# Shaping a minibinder against a halobacterial ArsR regulator

A histidine on a loop, directly after a glycine, marked the site examined here on an ArsR family transcriptional regulator from Halobacteria. Charged helical residues lay nearby, along with strand residues that included a leucine, a proline and a valine. Every structure and binding outcome below was computed, not measured.

Target sequence: MRKSASWMVLWDDRLLEIARREGHISPKTAEDSGYVHITNAQISRRLSKLADHGLLRRLPNGVYTITAEGEKYLDGELNAEELHDESENGDKAQA

Starting minibinder, 64 residues: SEYERKIEGLKKLIEKYIENAKNGINPAVNIETIIQLLIIMAEEGPEAKKMAEKLAKKAKEALS

Backbone model:
Amino acid sequence: MRKSASWMVLWDDRLLEIARREGHISPKTAEDSGYVHITNAQISRRLSKLADHGLLRRLPNGVYTITAEGEKYLDGELNAEELHDESENGDKAQA
Amino acid sequence: SEYERKIEGLKKLIEKYIENAKNGINPAVNIETIIQLLIIMAEEGPEAKKMAEKLAKKAKEALS
């Protein structure tokens, strides 16, 4: 069983599954798949969030590929709650 | 197999971007993306590396 994180939504699993199956994913290919029933803009935000947590790798042309961590997540071999969000490390501390 | 589908997906995407760059469509962005996709493909295994080398030659010929 996959071990999702509190920041994940149900569509994230389908996005990762497409990326593993096809070798790549973009907001357009996810939308065109008919498998992901949220808007293109919402898909784009989810792909970016998955990449920020290391489950996808971001490429220059708005395309993503799955990482080893993303594959482990899909196989139930990784706890996504333990992943570090690059954006969370800033600004909590009072200097 | 799962690997063959993944590699075929990457191949088709790379071929699309080679054609776009050849036709002058966003050539700097497409070329950079091709290079990164070729590296990703080559890391998948020995057969994928051979395919990446073939596609790299195709890109070089199309863009010269």

On the binder's first helix, E2 and K6 formed salt bridges with target R20 and E71, respectively, while L10, L13 and Y17 met target G23, H24 and N61. The second helix lay across target R57, L59, P60, N61 and T65. Each round applied one or more substitutions to the best design so far, the incumbent, and compared the result with it.

## The second helix and the target's strands

Round 1 tried I40A, and predicted binding strength was lower than for the incumbent. Binder I40, on the second helix, had rested against target R57, L59 and T65, whereas alanine kept no steady contact. A methyl group was probably too short to reach this patch, and the starting design stayed.

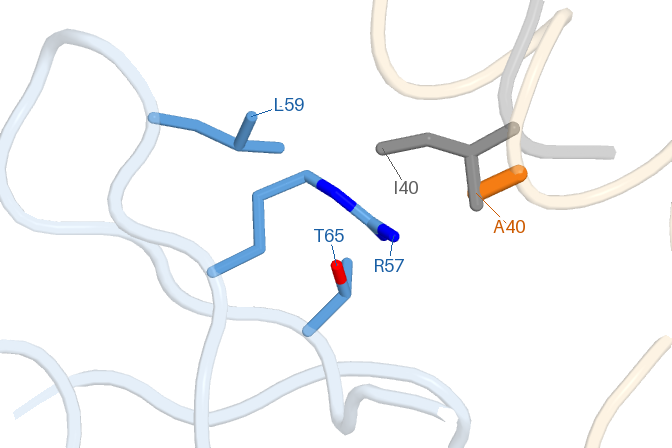
Binder substitution I40A, with the old side chain in gray, the new one in orange and target R57, L59 and T65 in blue. Each close-up shows one of several predicted models, with close polar atoms joined by dashes; a bond that most other predictions lack is treated as absent in the text.

In round 2, K12E/V29E/I40V left modelled binding about as it was. Binder position 12 had no steady target contact with either side chain. E29 retained the valine's contacts with target P60 and N61 and added a hydrogen bond to the N61 backbone, while V40 kept only target T65. The tie could have concealed opposing effects, and the combination was not carried forward.

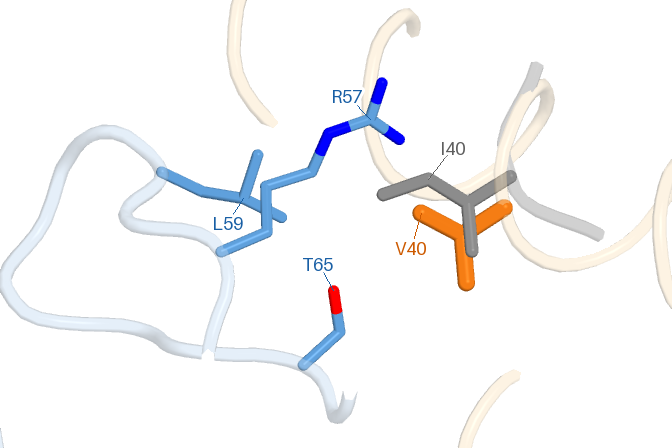
Binder substitution I40V beside target R57, L59 and T65.

For round 3, our calculations indicated that Q36A disfavored complex formation. Binder Q36, on the second helix, had lain against target L59 and P60, but alanine only grazed L59. Although glutamine has a polar tip, its methylene groups can cover nonpolar surface, and losing that cover was the likely cost.

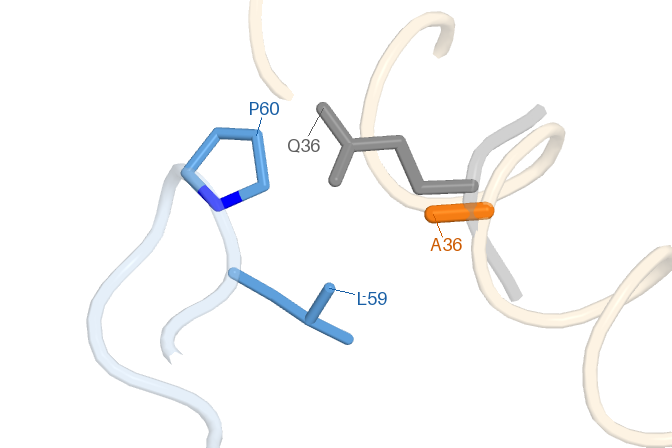
Binder substitution Q36A with target L59 and P60.

## The histidine loop and the neighboring strands

With G9S swapped in for round 4, the design was expected to bind much like the incumbent. Binder G9, on the first helix, had only brushed target E22 and H24. Serine hydrogen-bonded to both, but such bonds replace ones made with water and may have brought little net gain. Glycine was retained.

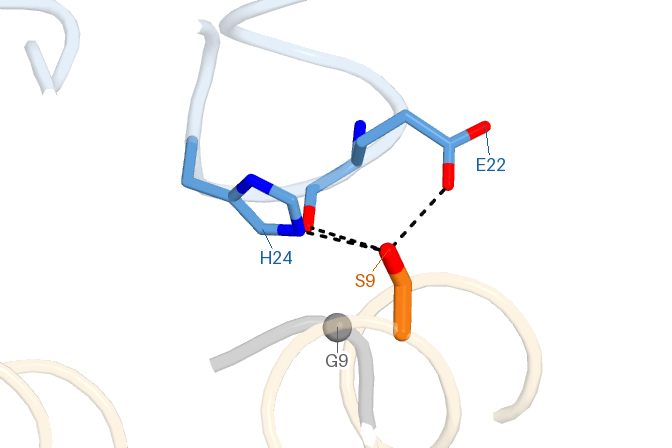
Binder substitution G9S next to target E22 and H24.

Round 5 brought L10E/T33E/I40M, whose computed binding strength was far below the incumbent's. Binder L10 had touched target G23, T33 had touched target N61, and I40 had covered the patch around target L59. The variant could not be placed reliably on the target. Burying new carboxylates may have been costly, but the effect could not be assigned to any one substitution.

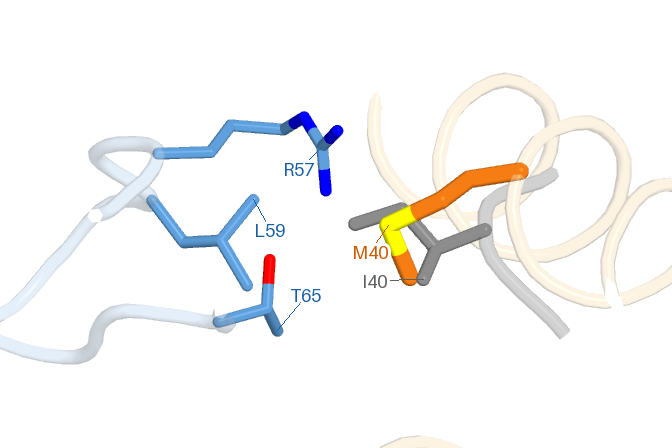
Binder substitution I40M facing target R57, L59 and T65.

The predicted effect of L13Y, in round 6, was to weaken binding greatly. Binder L13, on the first helix, had nestled against target H24, and with tyrosine no dependable binding arrangement emerged. The long, rigid ring plausibly did not fit a space that accommodated leucine.

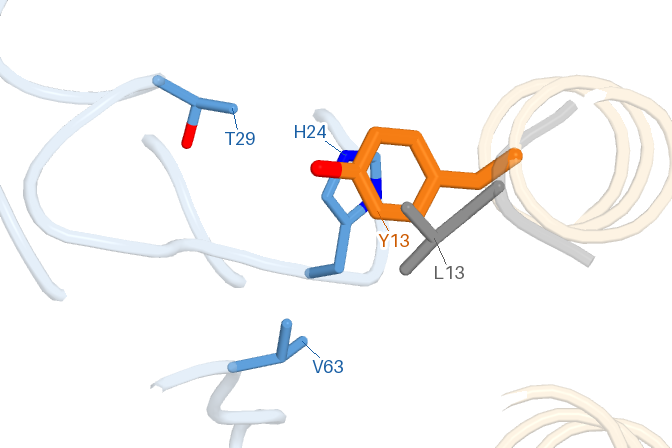
Binder substitution L13Y among target H24, T29 and V63.

## Around target R57 and T65

In round 7, the calculations indicated that I40V alone favored complex formation, and this variant became the incumbent. Valine, one carbon smaller than isoleucine, kept target T65 but gave up R57 and L59. Elsewhere, binder N30 and T33 gained hydrogen bonds to target N61, while binder Y17 lost its own and reached target V63.

The shorter side chain may have let the helix settle differently while still touching the strands, which alanine had failed to do. The result also suggested that K12E/V29E had together cancelled the valine's benefit in round 2.

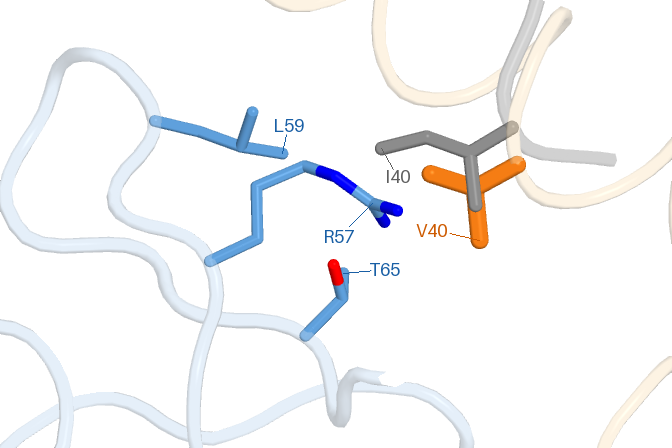
Binder substitution I40V against target R57, L59 and T65.

Round 8 swapped in V29H/V40E, and the design ended up a much weaker binder in the prediction. Binder H29 leaned on target P60, and E40 traded target T65 for a salt bridge with R57. Meanwhile, binder Y17 lost target N61 and V63, and binder N30 lost its hydrogen bond to N61. An attractive charge pair apparently did not compensate for the wider disruption, which either substitution could have caused.

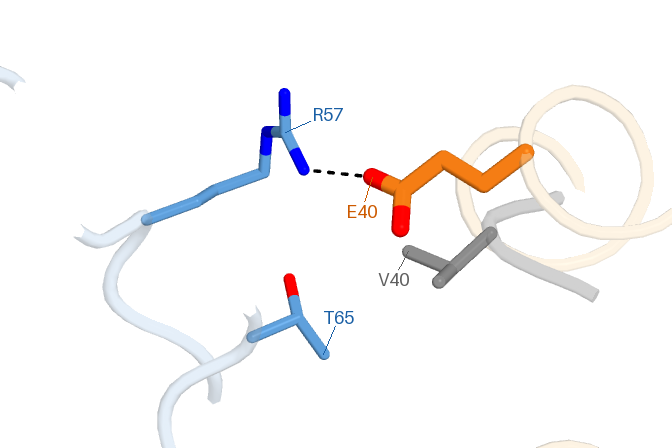
Binder substitution V40E with target R57 and T65.

## The charged rim and the asparagine loop

For K6I/E43D, in round 9, modelled binding strength was far lower than for the incumbent. Binder K6 had lain against target G23, paired with target E71 and shared a backbone hydrogen bond with target R21. Binder E43, on the second helix, had only skimmed target R57. The variant had no trustworthy placement, and the old contacts made the loss of lysine the likelier cause.

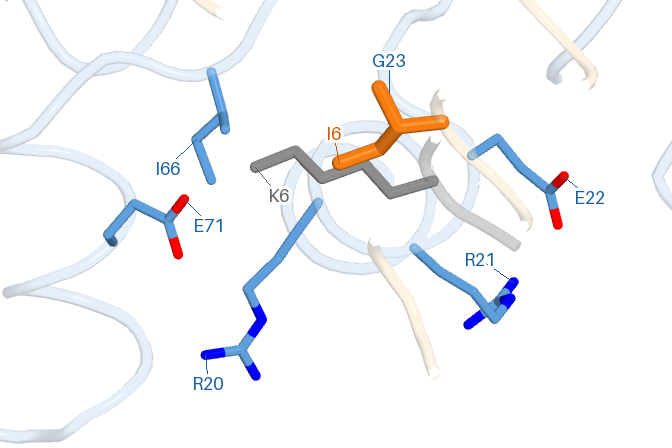
Binder substitution K6I, laid onto the earlier design's pose, near target R21, G23 and E71.

In round 10, K6Y/E43Q was predicted to weaken binding severely. Again no convincing complex formed. Tyrosine, like isoleucine, lacked the positive charge to pair with target E71, which strengthened the case for binder K6. Because position 43 changed both times, however, neither round isolated the lysine.

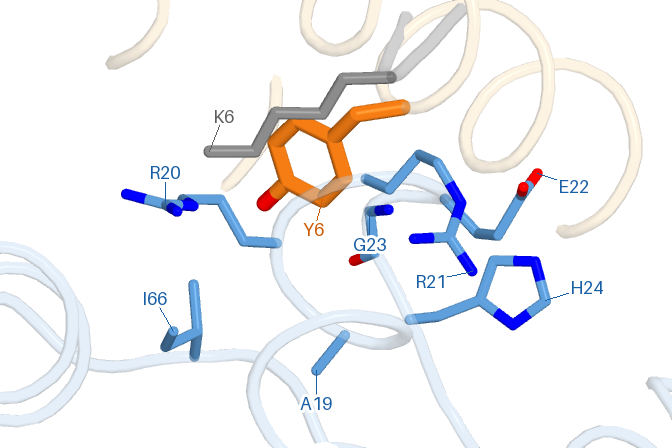
Binder substitution K6Y, overlaid on the earlier design's pose, near target R21, E22, G23 and H24.

Round 11 tested E2M/V29G, which our calculations indicated disfavored complex formation. Binder E2 had only brushed target R21 in the incumbent, whereas methionine settled against target R20. Binder V29 had been in marginal contact with target P60 and N61, and glycine kept just a trace of the latter. These contacts did not explain the decline, although glycine's flexibility may have destabilized the second helix.

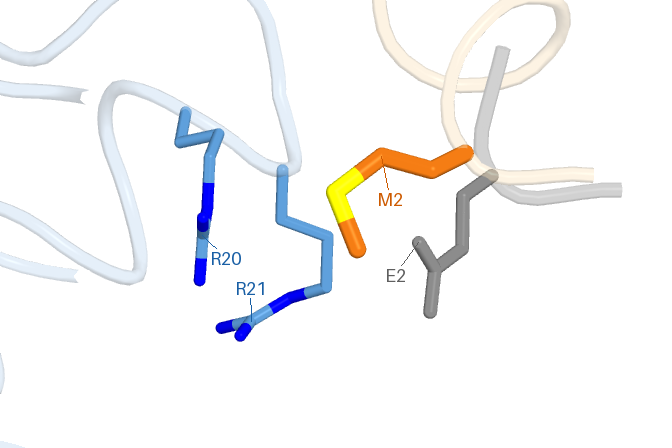
Binder substitution E2M beside target R20 and R21.

With T33I in place for round 12, the design was predicted to bind about as well as the incumbent. Isoleucine replaced the threonine's hydrogen bond to target N61 with packing against P60 and N61. Binder V40 and E43 gained contacts with target R57, while binder Y17 and N30 lost theirs with N61. Gains and losses seemed to balance, and threonine stayed.

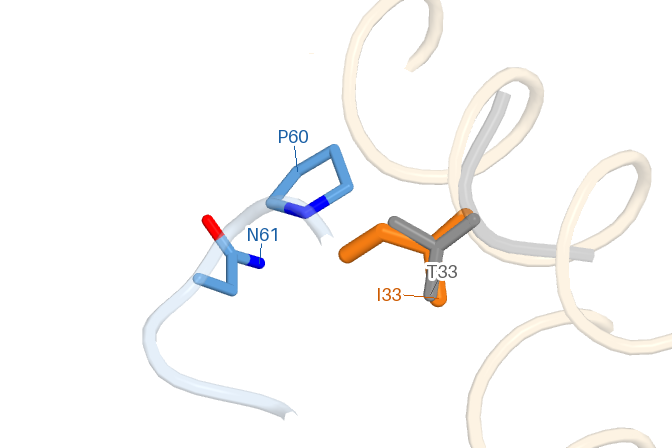
Binder substitution T33I with target P60 and N61.

Round 13 combined R5V/Y17M/V40S, and computed binding strength fell far below the incumbent's. Binder R5 had formed a salt bridge with target E22, despite lying against the like-charged R21. Binder Y17 had covered target N61 and V63, and V40 had met target T65. The variant found no reliable position, perhaps because it lost support along both helices at once.

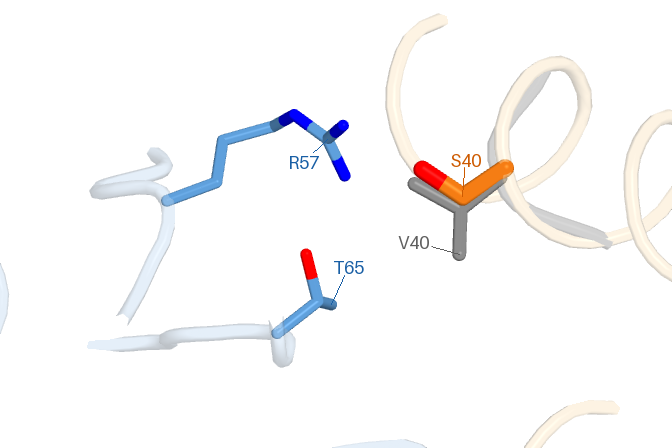
Binder substitution V40S, placed on the earlier design's pose, with target R57 and T65.

## The first helix along target R20 to H24

What Y3E/L10Q/K49R did to predicted binding in round 14 was strengthen it, and all three substitutions were carried forward. Binder Q10 preserved the leucine's packing against target G23, added a hydrogen bond to that residue's backbone and made a backbone-to-backbone bond with target E22. Binder V40 also gained target R57, while Y17 lost target N61.

A neutral amide suits exposed loop backbone, making L10Q a plausible contributor. Binder positions 3 and 49, on the first and third helices, had no steady target contact before or after, but indirect effects could not be excluded.

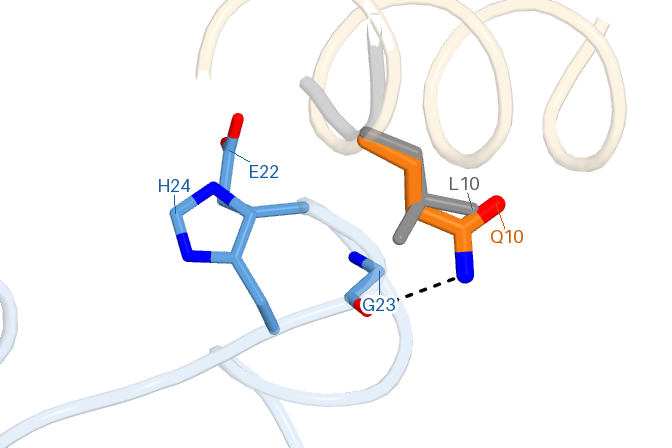
Binder substitution L10Q alongside target E22, G23 and H24.

Swapping in G9L for round 15 gave what was expected to be a much weaker binder. In the incumbent, the backbone of binder G9 hydrogen-bonded to target H24, and with leucine the model could not settle on a complex. So close an approach probably left room for a small side chain, as with serine earlier, but not a bulky one.

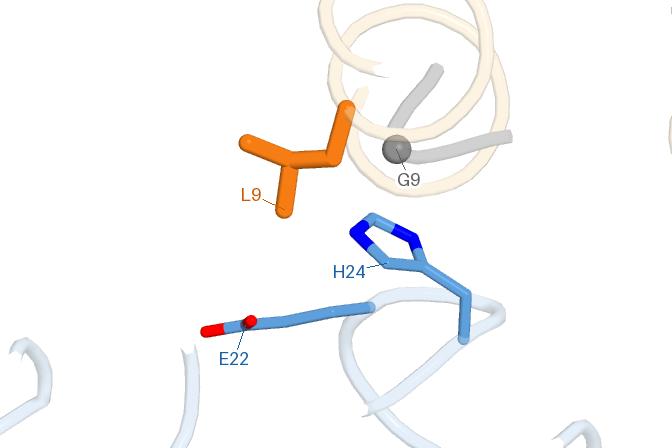
Binder substitution G9L next to target E22 and H24.

Round 16 tried E2M/N20E, whose predicted binding strength was higher than the incumbent's, so both substitutions were kept. Binder E2 had no steady target contact by then, and methionine again rested on target R20, whose long side chain offers nonpolar surface. Binder position 20 stayed out of steady contact, while binder Y17 regained target N61.

The contrast with round 11 suggested that V29G had been the liability there. Still, the backgrounds differed, and E2M was never tested alone.

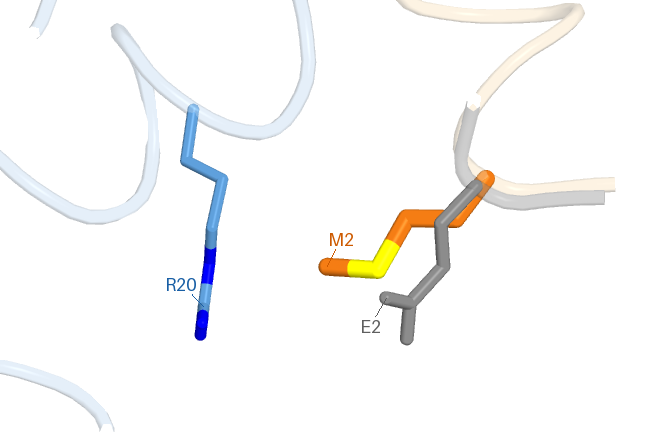
Binder substitution E2M with target R20.

In round 17, our calculations indicated that G9E strongly disfavored complex formation. The backbone hydrogen bond to target H24 disappeared, the new glutamate pressed against the like-charged target E22, and binder K6 lost its salt bridge with target E71. Charge repulsion probably added to the crowding inferred for leucine.

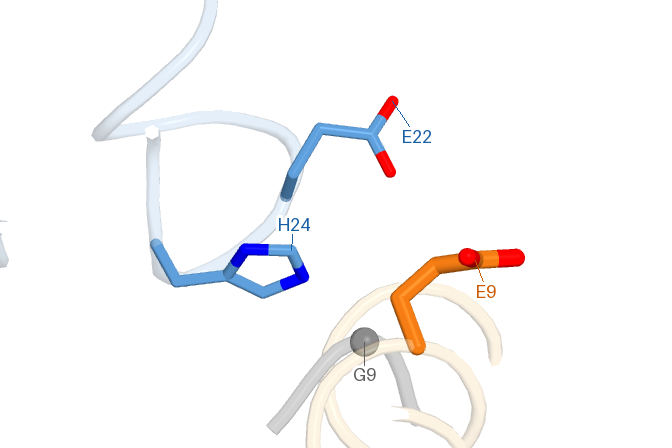
Binder substitution G9E facing target E22 and H24.

Round 18 introduced L13R, and its modelled effect was to weaken binding greatly. Binder L13 had been seated against target H24 and V63, while the arginine variant had no credible placement. Together with the tyrosine result, this suggested a snug site poorly suited to larger, more polar side chains.

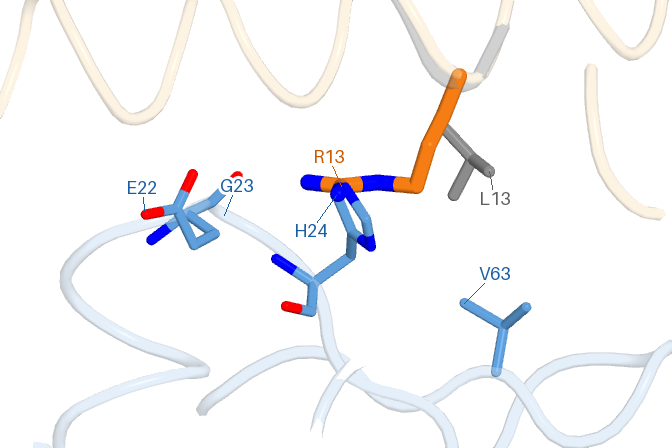
Binder substitution L13R, laid onto the earlier design's pose, near target E22, G23, H24 and V63.

## The whole interface

The best design overall came from round 16 and carried E2M/Y3E/L10Q/N20E/I40V/K49R. It was predicted to bind far better than the starting design, with a confidently modelled interface.

Final sequence: SMEERKIEGQKKLIEKYIEEAKNGINPAVNIETIIQLLIVMAEEGPEARKMAEKLAKKAKEALS

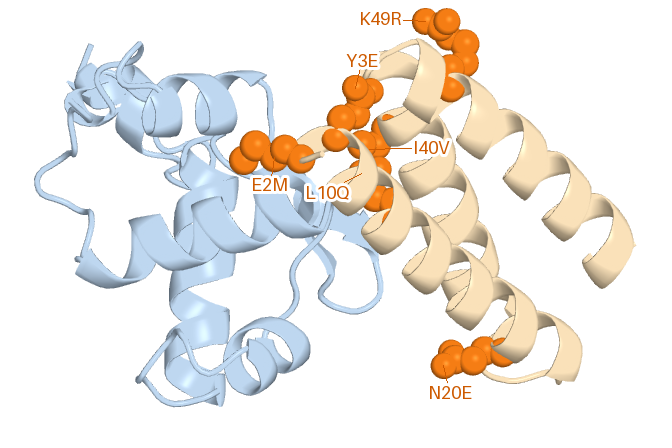
The final complex, with the target in pale blue, the binder in pale orange and side chains that differ from the start as orange spheres.

Along the binder's first helix, the predictions favored a close fit to the target's histidine loop. That meant glycine at position 9, with serine tolerated, and leucine at 13 against target H24 and V63. On the less direct evidence of combined substitutions, they also favored lysine at 6 opposite target E71, glutamine at 10 beside the target G23 backbone, and methionine at 2 on target R20. Binder Y17 completed this face against target N61 and V63.

On the second helix, the predictions favored valine at 40 against target R57 and T65, and a side chain with glutamine's reach at 36 over target L59 and P60. Binder E32 and L37 added packing there but were never varied. Binder N30 and T33 hydrogen-bonded to target N61, although isoleucine served about equally well at 33.

The predictions argued against bulky or acidic residues at binder position 9, tyrosine or arginine at 13, and trimming 36 or 40 to alanine. Combinations that removed K6 or put a polar residue at 40 also fared badly. Overall, they favored side chains sized to the available space, and a new hydrogen bond or salt bridge was no guarantee of stronger predicted binding.